# Mutating a minibinder against a Leuconostoc protein

Our target was a putative Ig domain-containing protein from Leuconostoc.

Target sequence: MFVSIEEQINAFVADQKFVNAYVDVPFSMVVAYEQNGTINQNVQFSCLSPLPGGLFFDVNTGEIYGTATKWAMSETIVIQVDNDSLRIMVNILNTTKAPDLVIKTDNLPVLLLKTDCAIKISVDGGVGAIQYRAIGLPKGMLCHPTTGVLYGRPIAFGGKVLLTLTVTDTKSQIATRTYWLKMEDEDVKSC

Starting binder: MERFYFSPLPLRTENGKIFLFSFSYTDSDGKDKTFYFAPDEDENSYHLMTEKEFKKLKKEFLQ

Co-folded model of the target and the binder:
Amino acid sequence: MFVSIEEQINAFVADQKFVNAYVDVPFSMVVAYEQNGTINQNVQFSCLSPLPGGLFFDVNTGEIYGTATKWAMSETIVIQVDNDSLRIMVNILNTTKAPDLVIKTDNLPVLLLKTDCAIKISVDGGVGAIQYRAIGLPKGMLCHPTTGVLYGRPIAFGGKVLLTLTVTDTKSQIATRTYWLKMEDEDVKSC
Amino acid sequence: MERFYFSPLPLRTENGKIFLFSFSYTDSDGKDKTFYFAPDEDENSYHLMTEKEFKKLKKEFLQ
Repeated sequence: MFVSIEEQINAFVADQKFVNAYVDVPFSMVVAYEQNGTINQNVQFSCLSPLPGGLFFDVNTGEIYGTATKWAMSETIVIQVDNDSLRIMVNILNTTKAPDLVIKTDNLPVLLLKTDCAIKISVDGGVGAIQYRAIGLPKGMLCHPTTGVLYGRPIAFGGKVLLTLTVTDTKSQIATRTYWLKMEDEDVKSC
Repeated sequence: MERFYFSPLPLRTENGKIFLFSFSYTDSDGKDKTFYFAPDEDENSYHLMTEKEFKKLKKEFLQ
């Protein structure tokens, strides 16, 4: 259970800011708001923005649902609880069938030790928000769970590690790929 | 606790491919770092670009 917390527990849960939908493909996601230690219990949602054609919002459950009828780029849905708001960017893609969830990244760059770096993992397909997880990252590196960026400053070794990436969508599709992640010392490379 | 964030709105082509985005985080020295991405021609990878290149392409795209 992941919650973004400052001092009060009343907040939108996790980064729910980016989702894919597809023309003529049924879509559903539930906007999660934590209030007093529970999720979506006694929460009154409102939607402050127009919804893309074919999509609807349930103010009692927090569900965005329906079947989008028209292509759209970067449509913003604004959901509010009390004085908190969440902005969700939705792309409604031209295909009438969502493609299977796939990790497209084939090769990873060689990283330099003790140097800030970032790698964007390329994913295609899936429905709704994509969650990214990484196992085997070197010390100093993290995987950002909603953007799919591996980032940081690797500090552990000048060799290679086995990295496993897993992505999931809102329809429980799972894709996994394993990579050798190579790292070099900056001084060695200069010779 | 380490801070991180993503550019609020990645720019996309009409078929939904990510065209431009940036990613920012605060490093262990407390300094903000920003990386700017565009897809490679093969669409399987992303490459980094300079802030100058990114701003130029973003401005052209939004016109």

Every structure and outcome here came from a computer prediction, with nothing measured at the bench.

## Mutant 1

We began with E2->G, F4->V and F21->V in the binder. E2 had grazed the target's L142, F4 had rested against its H144 and Y151, and F21 against its K120.

Predicted affinity hardly moved, so we kept the starting design. The binder shifted, with V4 still reaching H144 while G2 and V21 made no lasting contact. Apparently neither ring was essential.

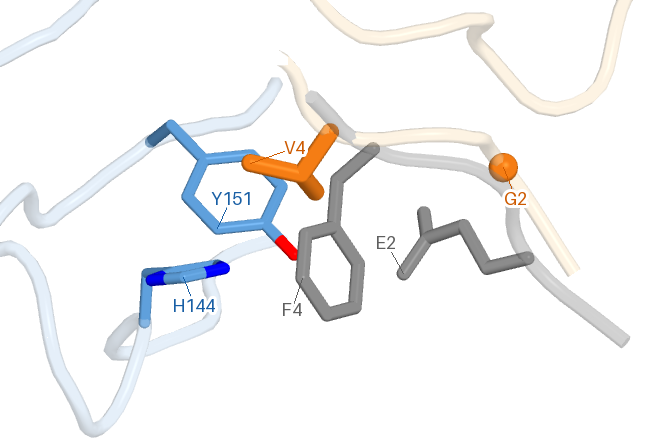
F4->V and E2->G near target H144 and Y151, with old side chains in gray, new ones in orange and target residues in blue. Each close-up shows one of several predicted models, with close polar atoms joined by dashes; the text goes by what most predictions agree on, which may be fewer bonds.

## Mutant 2

Next came D27->N, in the binder's second strand. The aspartate had formed a salt bridge with target R153, but also sat near the negatively charged target D116.

This was expected to enhance affinity, and it became the best design so far. N27 hydrogen-bonded to D116 and still touched R153. An amide is about the size of the acid but uncharged, so it probably turned repulsion into attraction, which outweighed the lost salt bridge.

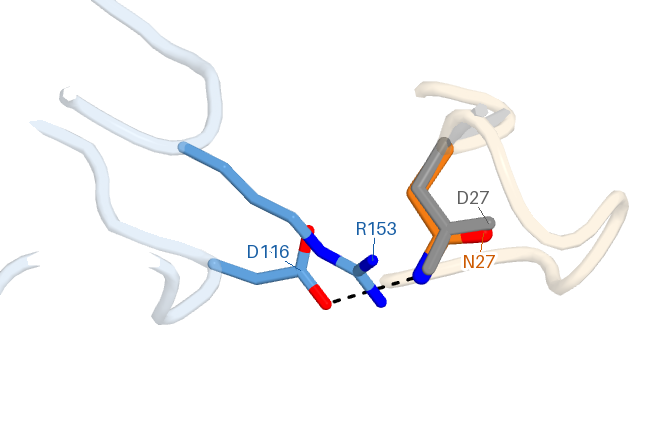
D27->N beside target D116 and R153.

## Mutant 3

E41->K reversed the charge of a binder loop residue that had no regular contact with the target.

The model found binding about as likely as before, and we left the mutation behind. The lysine found no target partner either, which may explain the indifference.

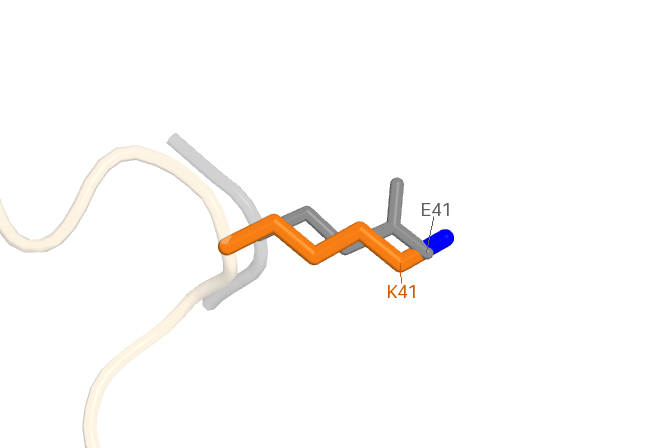
E41->K, with no target residue close enough to draw.

## Mutant 4

Here we combined R12->Y, F23->Y and S45->T. Binder R12 had no stable partner in the best design so far. F23 had nestled against target H144, V149 and Y151, and S45 had brushed the target's T105, D106, N107 and S122.

By the model, this mutant was far less likely to bind, and we dropped it. It could not be placed reliably on the target. Perhaps the closely surrounded F23 had no room for a polar hydroxyl, though either companion mutation could have been responsible.

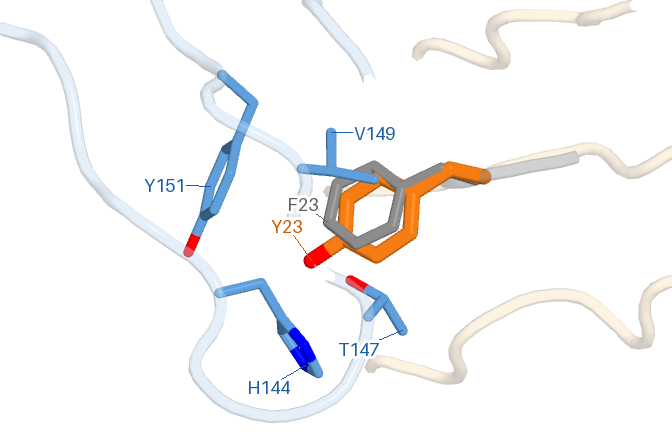
F23->Y overlaid on the earlier pose, among target H144, T147, V149 and Y151.

## Mutant 5

Then came F21->G, F35->R and N44->S. Binder F21 had been touching target K120 and V149, while F35, in the third strand, had lain across target D116, C117 and A118. Binder N44 had touched target K104 and hydrogen-bonded to T105 and D106.

Expected affinity fell sharply, so none of these was kept. With no trustworthy pose, we could only infer why. Arginine put a charge where a flat hydrophobic ring had been, and glycine can destabilize a strand, but the effects could not be separated.

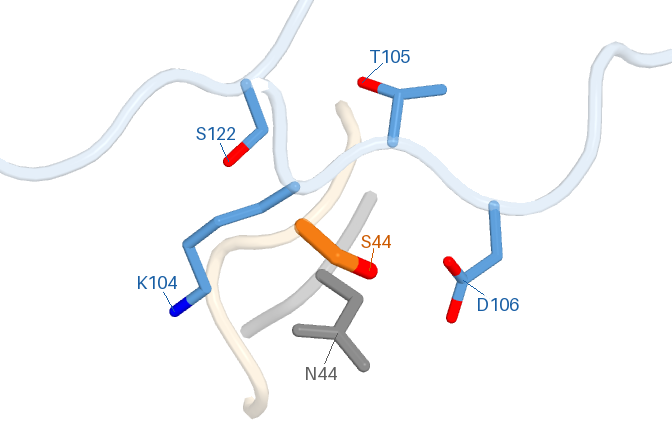
N44->S overlaid on the earlier pose, near target K104, T105, D106 and S122.

## Mutant 6

P10->D replaced a proline in the binder's first strand that had made no consistent target contact.

The predicted chance of binding stayed much the same, and we retained the proline. In a shifted pose, D10 and binder R12 reached target F18, and binder K17 formed a salt bridge with target D124. Extra contacts, then, did not automatically improve the prediction.

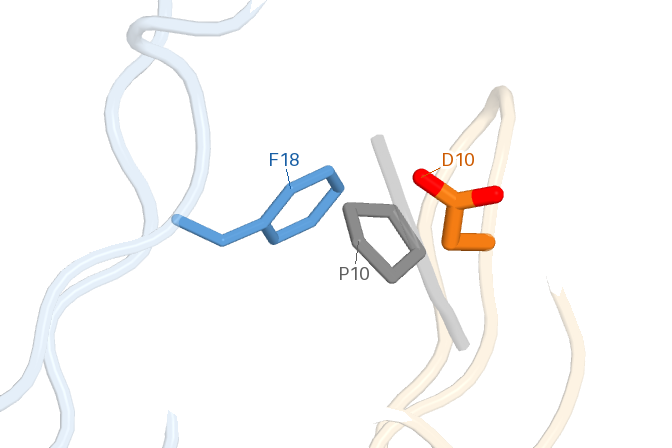
P10->D next to target F18.

## Mutant 7

E2->L and L62->A changed the two ends of the binder. E2 had only skimmed target Y151, and L62 target K17.

The pair left expected affinity essentially unchanged and was not carried forward. Neither new residue held on to the target, suggesting that these fringe positions contributed little.

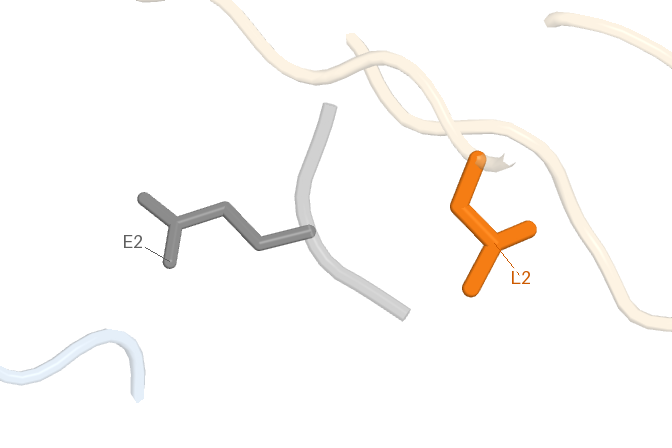
E2->L, with no target residue within drawing range.

## Mutant 8

We returned to the binder's N27 with N27->E and D29->S. N27 had hydrogen-bonded to target D116, and D29, in the adjoining loop, had formed a salt bridge with target R153.

Together they were expected to reduce affinity, and we kept N27 and D29. E27 paired with R153 but brought negative charge back beside D116, while S29 lost touch with the target. Binder Y25 also lost its hydrogen bond to D116. This fitted a preference for a neutral residue at 27, although removing D29 may have contributed.

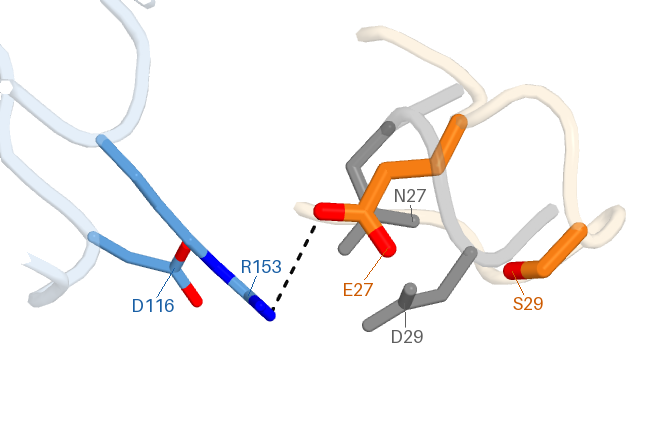
N27->E and D29->S beside target D116 and R153.

## Mutant 9

The next pair was D29->L and F37->A. Binder D29 had supplied that salt bridge to R153, and F37, in the third strand, had covered target A118, I119 and K120.

Binding became much less likely by the model, and the mutant was discarded. No dependable complex emerged. Alanine could hardly cover the stretch of target strand that the ring had, and leucine could not pair with arginine, so either loss may have mattered.

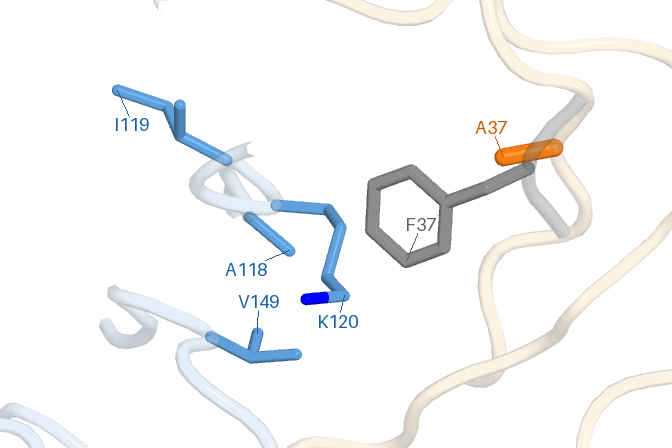
F37->A overlaid on the earlier pose, against target A118, I119, K120 and V149.

## Mutant 10

R12->Y appeared again, now with F35->I and K58->R. Of these binder residues, only F35 had steadily engaged the target, at D116 through A118; K58 sat in the binder's helix.

The prediction pointed to reduced affinity, so we set this aside. Once more the pose was uncertain. Both mutants that replaced F35 had fared poorly, hinting that even a hydrophobic substitute could not match its ring. But so had both carrying R12->Y, which left the cause open.

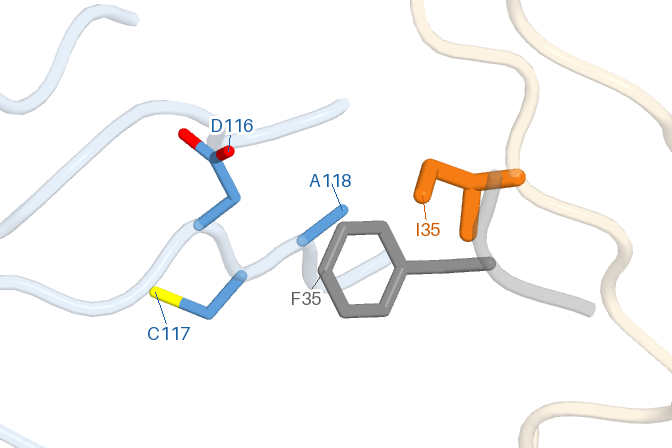
F35->I by target D116, C117 and A118.

## Mutant 11

N44->G removed a binder loop side chain. The asparagine had leaned on target K104 and hydrogen-bonded to D106, with a backbone hydrogen bond to T105 as well.

The model judged the mutant neither more nor less likely to bind, and N44 stayed. G44 only grazed target K104, T105 and S122, while binder P10 and F19 picked up target M89 and F18, respectively. Those contacts may have compensated. N44 seemed dispensable, making it a weaker suspect in mutant 5.

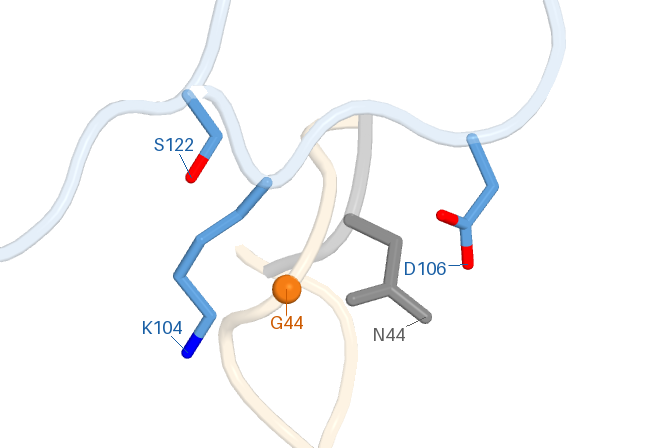
N44->G near target K104, D106 and S122.

## Mutant 12

Now we tried F4->V, F6->Y and F21->A. In the best design so far, binder F4 had no persistent contact, F6 in the first strand touched target H144 and T147, and F21 touched target K120 and V149.

This combination was more likely to bind, by the model, and we carried all three mutations forward. The binder repositioned: V4 met H144 and Y151, Y6 lay against K120, T147 and V149, and A21 no longer engaged the target. Binder F37 also gained V149, and binder S45 hydrogen-bonded to the backbone of target D106. Shrinking F21 may have let Y6 take over its partners, though no mutant isolated that effect.

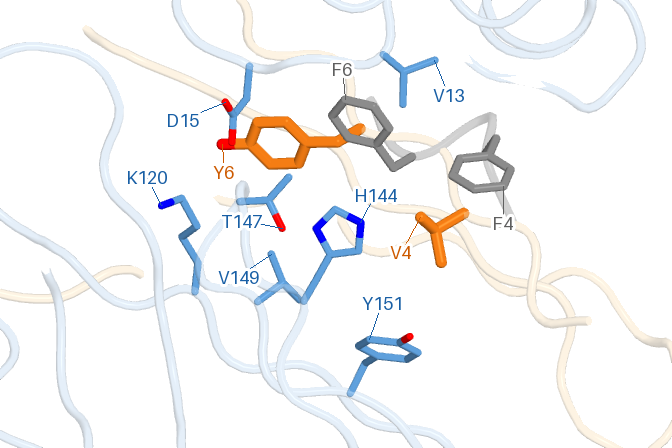
F6->Y and F4->V with target V13, D15, K120, H144, T147, V149 and Y151.

## Mutant 13

P39->K changed the binder's third strand, and F61->Y its helix. Neither original residue had kept contact with the target.

Affinity was expected to rise substantially, making this the best design so far. K39 reached target S122, while Y61 remained unengaged. As the pose adjusted, binder D42 no longer sat near the like charge of target D106, although a backbone hydrogen bond between binder E43 and target K104 disappeared. Replacing proline, which lacks a backbone NH, may also have steadied the strand. The contacts alone did not explain so large a gain, and neither mutation was tested separately.

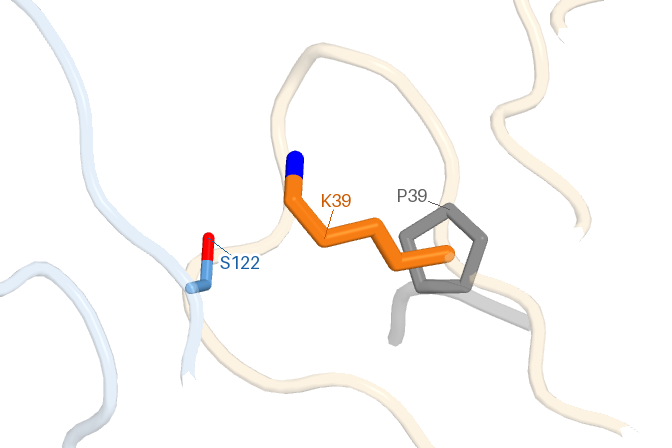
P39->K next to target S122.

## Mutant 14

We then made Y25->D and L48->E. Binder Y25, in the second strand, had hydrogen-bonded to target D116 and rested on target Y151 and G152. L48, in the fourth strand, had lightly touched target A118.

These mutations were expected to reduce affinity severely, and both were rejected. The model gave no convincing arrangement of the complex. Aspartate would remove the aromatic surface and put another acid near D116, a plausible cause, though the new charge at 48 could also have hurt.

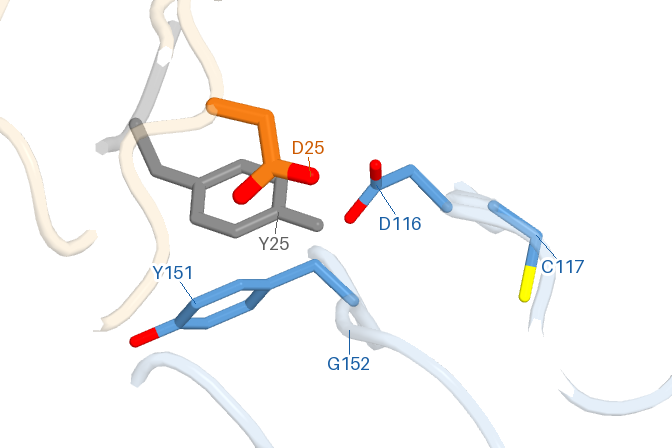
Y25->D overlaid on the earlier pose, near target D116, C117, Y151 and G152.

## Mutant 15

D40->R reversed a charge in the binder's third strand, at a residue without a steady target partner.

Predicted affinity was little affected, so we kept the aspartate. R40 did not engage the target either, and binder F37 lost contact with target V149 at no evident cost.

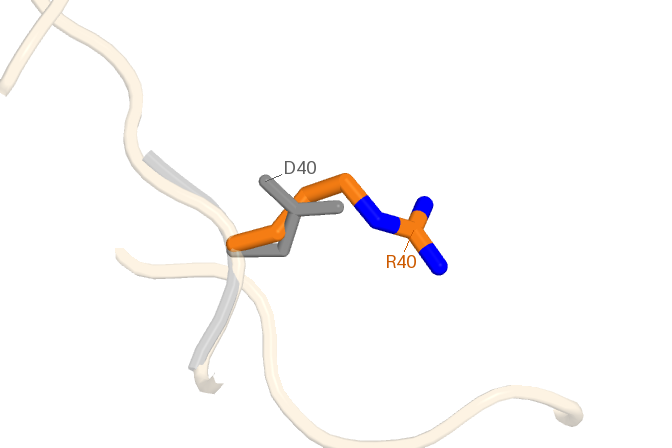
D40->R, with no target residue near enough to show.

## What this target wanted

The best design overall was mutant 13, carrying F4->V, F6->Y, F21->A, D27->N, P39->K and F61->Y. By the model, it was far more likely to bind than the starting design, and its interface was predicted with confidence.

Final binder: MERVYYSPLPLRTENGKIFLASFSYTNSDGKDKTFYFAKDEDENSYHLMTEKEFKKLKKEYLQ

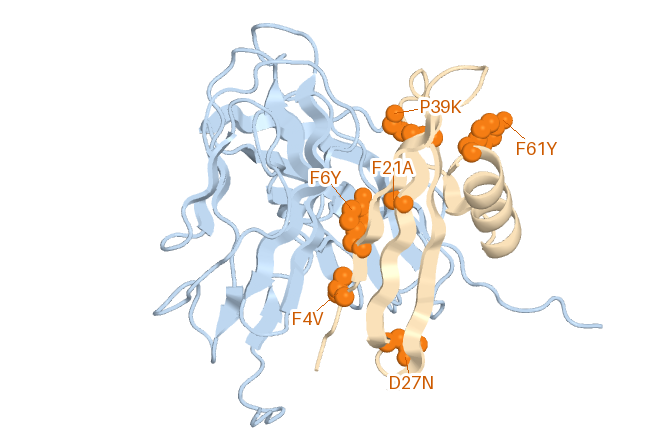
The final complex, with the target pale blue, the binder pale orange and side chains that differ from the start as orange spheres.

The predictions favored aromatic side chains against the target's strands. Binder F35 and F37 covered target D116 through K120, F23 sat against H144, V149 and Y151, and Y25 against Y151 and G152. Binder Y6 reached target F18, K120, T147 and V149, accompanied by smaller residues at binder positions 4 and 21.

Around the rings, the model favored neutral hydrogen-bond donors, binder Y25 and N27, facing target D116, with the acidic binder D29 retained for target R153. Binder K39 and Y46 met target S122, while binder N44 and S45 lined the target loop from K104 to N107, though N44 was replaceable.

Charge reversals away from the contact surface changed little. The predictions argued against placing acids beside target D116, and against replacing binder F23, Y25, F35 or F37, although each of those rings was only ever changed alongside other mutations.